An acidic protein surface poses a double problem for a binder. Its carboxylates are comfortable in water and need good polar partners when covered, while the hydrocarbon between them calls for a close fit. The site studied here, on a pyridoxamine 5'-phosphate oxidase N-terminal domain-containing protein from unclassified Candidatus Saccharibacteria, mixed both characters along a helix and a neighboring loop. The binder was a nanobody, numbered sequentially along its chain. All structures and changes in binding described here were predicted, and none was measured.

Target sequence: MNEHIQNVLKNNALLVLSTICDDGAPWGTPVHFAYDEKYLYWFSFDNSTHSTNITRDGRVFITVFSTTQNPTAKEDRSALYISTHAQALEGEDAVVAQDIFADRVSGERKLGEGAHMYRAAIGTLNEEKSDGQRYYLRSSGQ

Starting nanobody: DVQLQASGGGSVQAGGSLRLSCVASQNNLFSYVSGWYRQVPGSQRERVALIAGEYMWYAGSVEGRFTISRDNAKNSIYLQMNNLKPEDSAVYYCRARLSRTYWGQGTQVTVSS

Co-folded model of the target and the binder:
Amino acid sequence: MNEHIQNVLKNNALLVLSTICDDGAPWGTPVHFAYDEKYLYWFSFDNSTHSTNITRDGRVFITVFSTTQNPTAKEDRSALYISTHAQALEGEDAVVAQDIFADRVSGERKLGEGAHMYRAAIGTLNEEKSDGQRYYLRSSGQ
Amino acid sequence: DVQLQASGGGSVQAGGSLRLSCVASQNNLFSYVSGWYRQVPGSQRERVALIAGEYMWYAGSVEGRFTISRDNAKNSIYLQMNNLKPEDSAVYYCRARLSRTYWGQGTQVTVSS
């Protein structure tokens, strides 16, 4: 994983998850997330709007950017722009995802009974479209 | 009291192999999610491998070289480490997550050039 992409993931607690409503309108939801080299992970109740949308259509757009930037600081202002697919996890995949999530995001999360771990692939960097601050990534949904 | 005891560390030349073992003092400690972490002094503990049922997860830096396994009859998990590199040198800790998290005491792995 590119070191700059890894730094954006490491330094930010929230991703903004853009999903597709039943009528085709966009829906944006910030969620706490964890990650590994391949995937982003989050916990959600299945009756939430973003989860209902994902169940219908797994295509999502994810942004990660600093919400604590000081406008007068010379700190890194990099952001990720990720075109990918989200899915609810079942079985042992969900157990591992929950374990990865719990290492980063505090609080107990109980799987089942209308709540799941979700994941989305981080995908591959588009170097032609990206620069030193904006990183565009794409996954086919595998 | 519940204990995890890690062993099998040592010194090896680059390209060599080691097998780590972690034995639990009670049944079912490895029945949910378990794994191996490693730490170099001054750095954060790094996740190396996880096992849950028949599912295995590996850090990219060790994928294809390391294999995690579990033997429920022996209350143990293992880490087979092949084609070791100097970058793999660390203290390796086993962990079991169930109702709470249990850590082993660690075993040192040193890989020389």

The target helix presented Val95, Val96 and Ile100 among the polar Glu92, Asp93, Gln98, Asp99 and Asp103. The nanobody covered the nonpolar patch with Tyr32 and Val33 of CDR1 and Ala52, Tyr55 and Trp57 of CDR2, and met the helix's aspartates with framework Arg47 and CDR3 Arg95 and Arg97. Every mutant was built on and compared with the best nanobody so far, called the template.

Ala52Ser/Ala59Pro/Arg97Pro was predicted to be deleterious. Ser52 added a hydrogen bond to target Gln98, but Pro97 gave up the salt bridges to target Asp99 and Asp103, plausibly the greater cost. The nanobody shifted, pulling its Tyr32 and Val33 off target Val95.

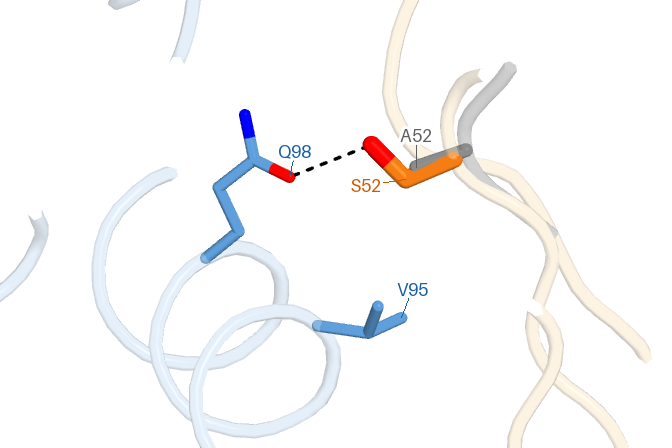
Ala52Ser near target Val95 and Gln98, with the old binder laid onto the new pose, the old side chain gray, the new one orange and target residues blue. Dashes in these pictures mark polar contacts in a single prediction; the discussion ignores those that don't recur across predictions.

Gly53Asp/Tyr55Phe/Ala59Pro ranked far worse, with no reliable binding geometry. Gly53 had lain beside target Glu92, so an aspartate there may have been repelled, although the other mutations could have contributed.

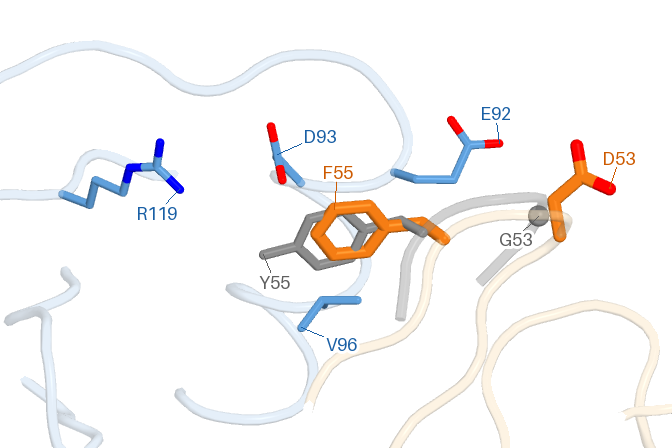
Tyr55Phe and Gly53Asp with target Glu92, Asp93, Val96 and Arg119.

Ala52Asn/Gly53Phe was computed to be strongly unfavorable. Asn52 traded contact with target Val95 for a hydrogen bond to Gln98, and Phe53 found no lasting partner. Again the nanobody moved and CDR1 left Val95, suggesting little room for bulk in this part of CDR2.

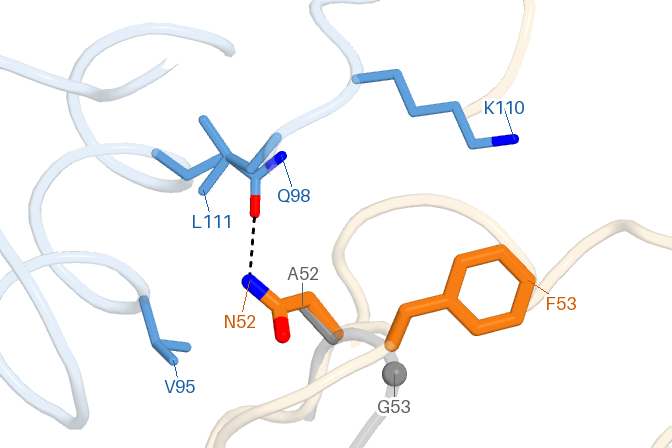
Ala52Asn and Gly53Phe with target Val95, Gln98, Lys110 and Leu111, the old binder laid onto the new pose.

Glu54Ser/Thr101Val was expected to be a stronger binder. Ser54 kept the backbone hydrogen bond to target Glu92 and added one from its side chain, while position 101 stayed out of the interface. Replacing an acid with a hydrogen-bond donor beside a carboxylate was the likelier benefit. This mutant became the template.

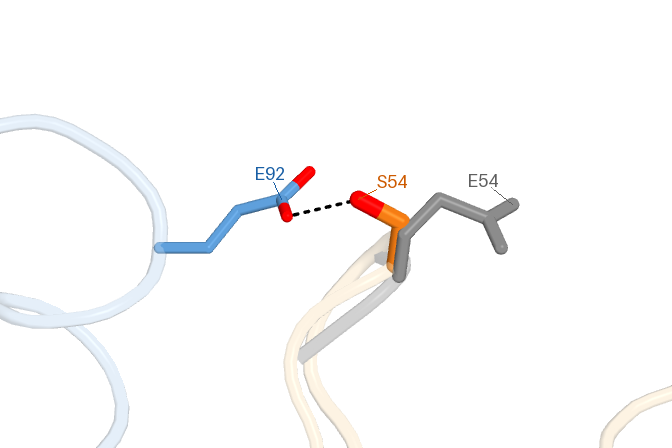
Glu54Ser beside target Glu92.

Tyr32Trp/Leu50Lys/Arg97Tyr was predicted to be highly deleterious, and its placement was uncertain. It enlarged the ring against target Val95, put a charge near target Val96 and Ile100, and removed the arginine paired with the target's aspartates. Any of these could have been responsible.

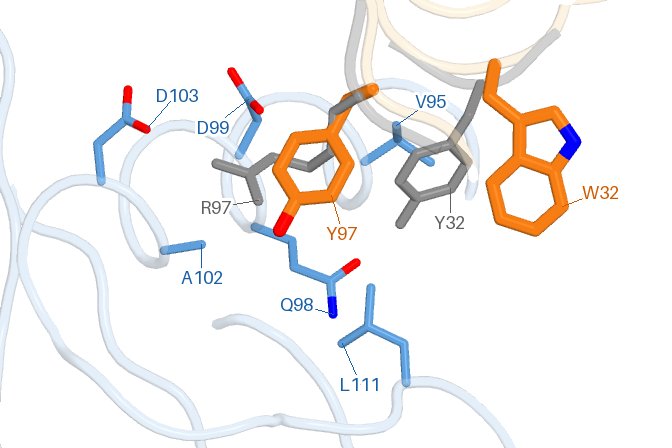
Arg97Tyr and Tyr32Trp, laid onto the template's pose, with target Val95, Gln98, Asp99 and Asp103.

Val33Ile/Ser54Gly ranked much worse. Ile33 still touched target Asp99 but no longer Val95, Gly54 lost the hydrogen bonds to target Glu92, and binder Trp57 parted from target Ile100. Two modest changes seemed to loosen both CDR1 and CDR2.

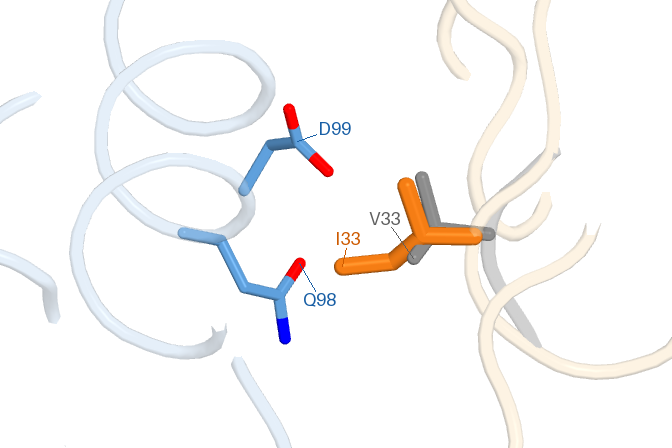
Val33Ile with target Gln98 and Asp99, the old binder laid onto the new pose.

Leu29Ile/Ser54Lys/Tyr55Ala was computed to be favorable and became the template. Lys54 kept only the backbone hydrogen bond to target Glu92. Ala55 still rested against Glu92 but lacked the tyrosine's backbone bond to it and its reach to target Asp93 and Val96, and position 29 remained unengaged. The thinner contacts did not explain the gain, though a positive charge may have suited the acidic surroundings.

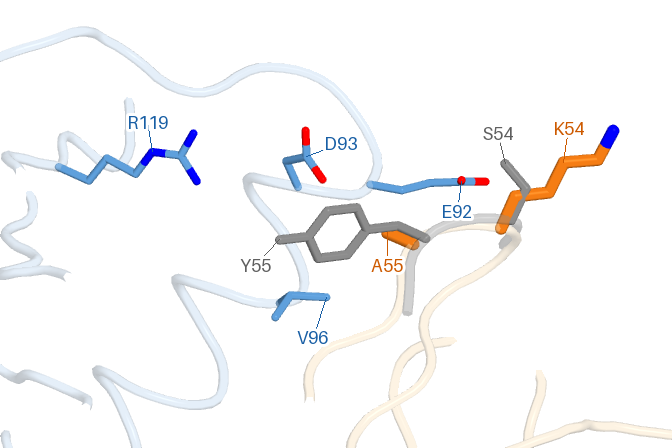
Tyr55Ala and Ser54Lys with target Glu92, Asp93, Val96 and Arg119.

Tyr32Phe/Val33Ile/Ala55Thr was expected to bind more weakly. Thr55 gained hydrogen bonds to target Glu92, and Ile33 now also reached target Val96. However, Phe32 lacked the hydroxyl for bonding to target Gln98, and binder Leu50 lost its contact with target Ile100. The losses apparently outweighed the additions.

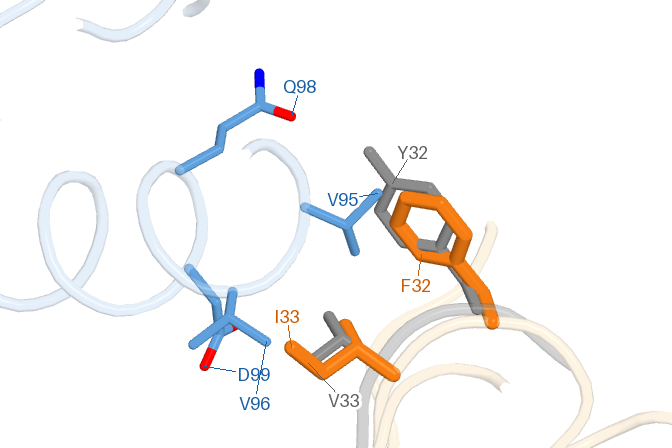
Val33Ile and Tyr32Phe with target Val95, Val96, Gln98 and Asp99.

Leu50Val/Ala52Pro/Arg97Ile ranked far below the template and gave no trustworthy complex. It shortened the side chain touching target Ile100, constrained the backbone facing target Val95, and offered only hydrocarbon to the aspartates that binder Arg97 had paired with.

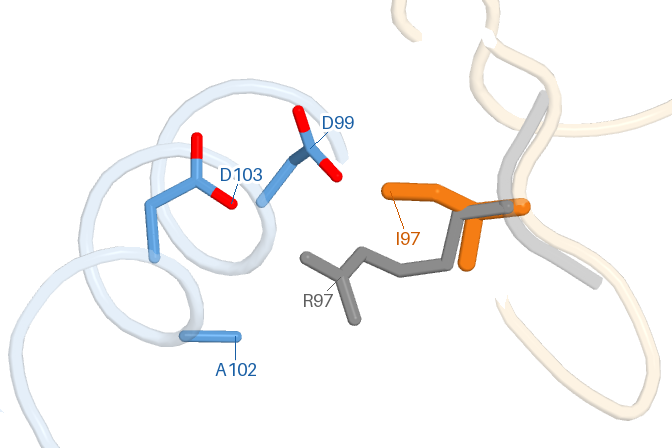
Arg97Ile, laid onto the template's pose, with target Asp99, Ala102 and Asp103.

Tyr32Arg/Met56Thr/Arg100Asp was predicted to be beneficial and was carried forward as the template. Arg32 did what tyrosine had done, lying against target Val95 and hydrogen-bonding to Gln98, as its long stem and polar tip allow. Binder positions 56 and 100 had no stable contact before or after, so the source of the gain was unclear.

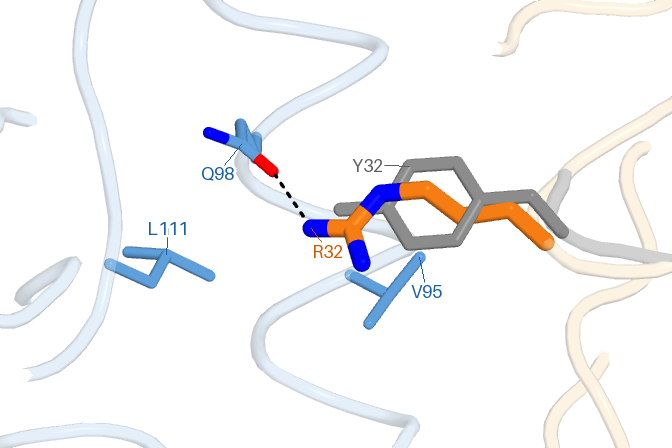
Tyr32Arg with target Val95, Gln98 and Leu111.

Arg32Asn/Leu50Phe/Ala59Val was expected to be a much weaker binder. Asn32, probably too short, only grazed target Val95 and lost the bond to Gln98. Phe50 gave up target Ile100 for a glancing contact with Asp99, while Val59, like alanine, merely brushed target Glu37.

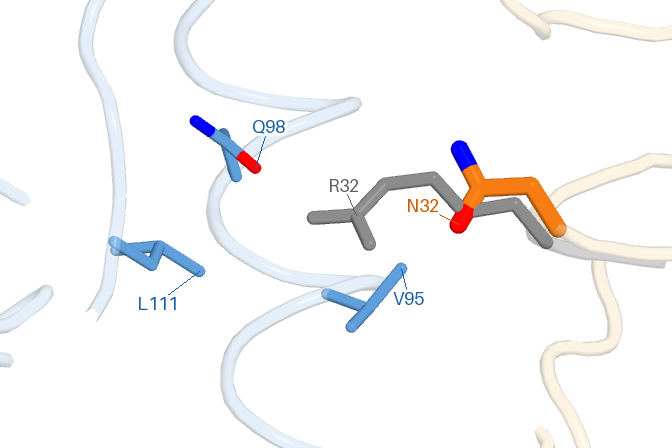
Arg32Asn with target Val95, Gln98 and Leu111.

Leu50Ser/Gly53Gln/Lys54Tyr was computed to be very unfavorable, and no dependable pose emerged. It removed the hydrocarbon facing target Ile100 and, near target Glu92, added bulk and withdrew a positive charge. These effects could not be separated.

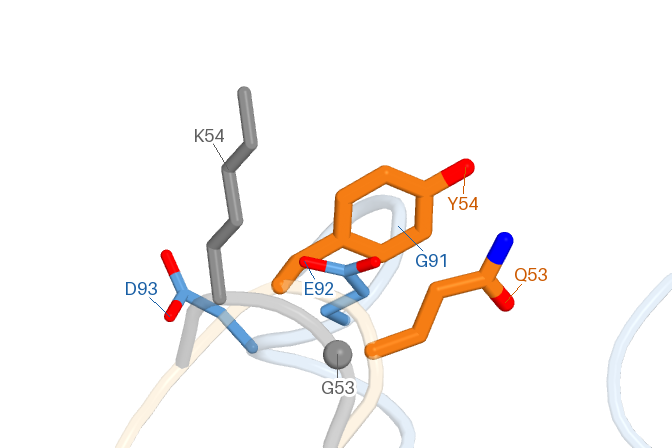
Lys54Tyr and Gly53Gln, laid onto the template's pose, with target Gly91, Glu92 and Asp93.

Gly53Tyr/Lys54Arg also ranked far worse. Arg54 preserved the backbone bond to target Glu92, Tyr53 leaned against that glutamate, and binder positions 53 and 55 added backbone bonds to it. Yet binder Arg32 and Ala52 both left target Val95, suggesting that the new grip came at the expense of the nonpolar patch.

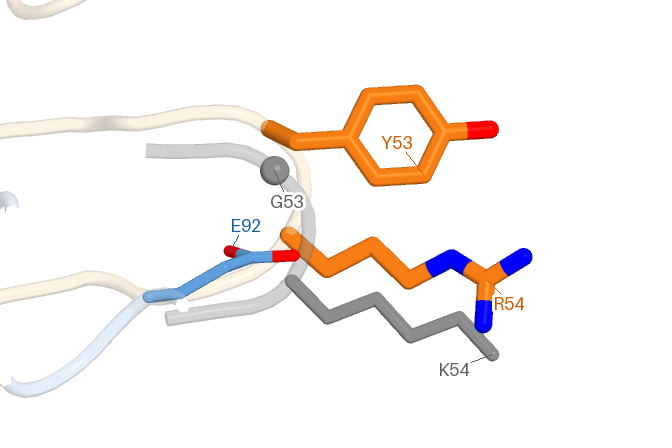
Lys54Arg and Gly53Tyr beside target Glu92.

Leu50Trp/Ala52Arg/Ala55Tyr was predicted to be severely deleterious and could not be placed with confidence. Tyrosine had been accommodated at 55 earlier, so crowding by Trp50 and Arg52 against target Ile100 and Val95 was the more plausible cause.

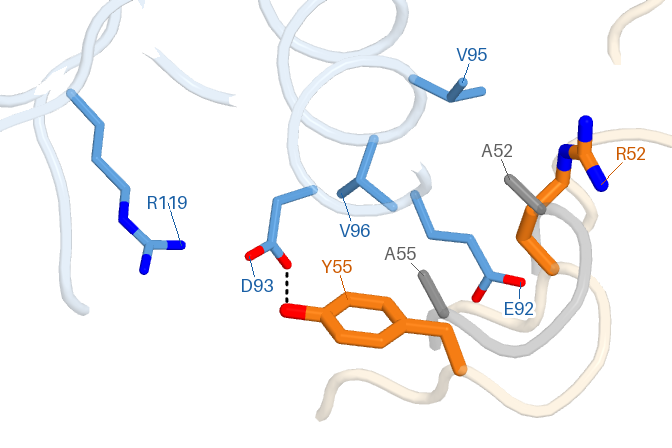
Ala52Arg and Ala55Tyr with target Glu92, Asp93, Val95 and Val96.

Gly53Glu/Ala59Ser ranked worse. Ser59 gained a hydrogen bond to target Glu37 and binder Ala55 a backbone bond to target Glu92, but Glu53 brought a like charge close to Glu92. Binder Arg32 and Ala52 lost target Val95, and Arg32 also lost Gln98, perhaps as the loops adjusted to the repulsion.

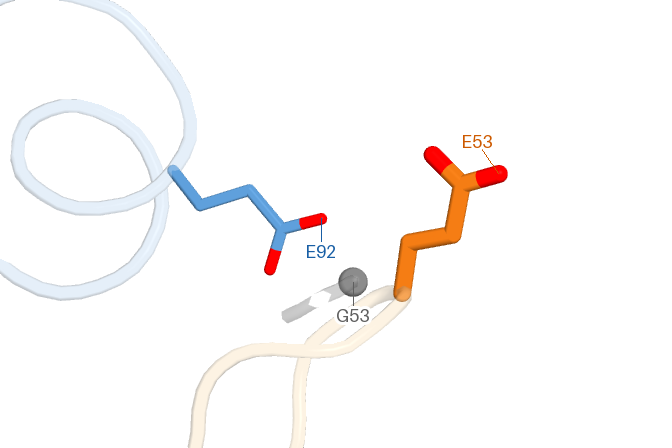
Gly53Glu beside target Glu92.

Ala55His/Trp57Lys/Ala59Lys was computed to be strongly unfavorable. Lys57 and Lys59 formed salt bridges with target Asp36 and Glu37, respectively, and His55 hydrogen-bonded to target Glu92 and Asp93 and touched Val96. However, position 57 lost its own contact with Val96, and binder Ala52 left target Val95. Ion pairs, which carry a cost in lost hydration, may have been poor compensation for the broad tryptophan ring.

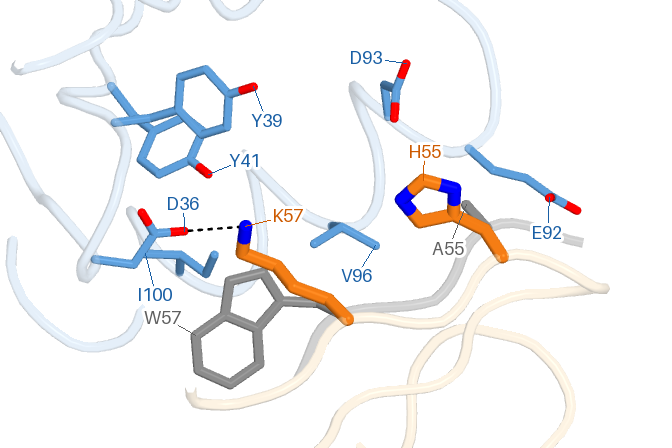
Trp57Lys and Ala55His with target Asp36, Glu92, Asp93, Val96 and Ile100.

The best design overall carried Leu29Ile/Tyr32Arg/Glu54Lys/Tyr55Ala/Met56Thr/Arg100Asp/Thr101Val. It ranked far better than the starting nanobody, and its interface was modelled with confidence.

Final nanobody: DVQLQASGGGSVQAGGSLRLSCVASQNNIFSRVSGWYRQVPGSQRERVALIAGKATWYAGSVEGRFTISRDNAKNSIYLQMNNLKPEDSAVYYCRARLSDVYWGQGTQVTVSS

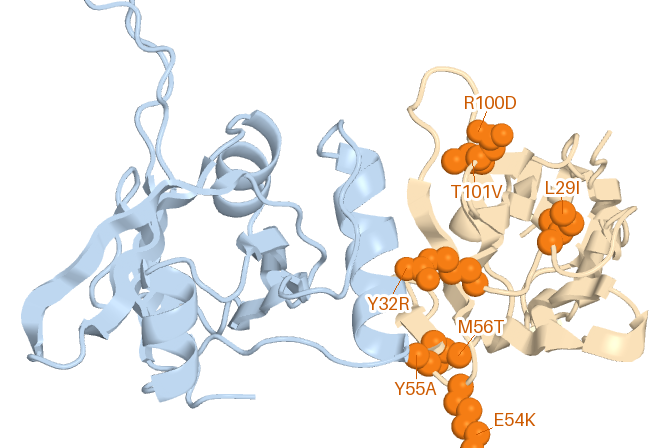
The whole final complex, with the target pale blue, the binder pale orange and the side chains that differ from the start as orange spheres.

The predictions favored a binder that fitted the nonpolar patch closely and met the surrounding acids with cations and hydrogen-bond donors. Target Val95 was best covered by small side chains, binder Val33 and Ala52, together with a long, polar-tipped residue at 32, arginine or tyrosine, that also reached target Gln98. Binder Leu50 covered target Ile100, and Trp57 spanned target Asp36, Val96 and Ile100. Binder Arg95 and Arg97 paired with target Asp99 and Asp103, supported at Asp103 by framework Tyr37 and Arg47, while binder Gly60 and Glu63 held target Glu37 and Lys38. Near target Glu92, the favored binder had glycine at 53, lysine or serine at 54 with its backbone bond intact, and as little as alanine at 55.

Because mutations always came in groups, the cautions were inferences. The predictions disfavored acids beside target Glu92, any side chain tried at binder position 53, enlargement of Val33 or Ala52, and replacement of Leu50, Trp57 or Arg97. Above all, they went against mutants that gained polar contacts while giving up their hold on target Val95.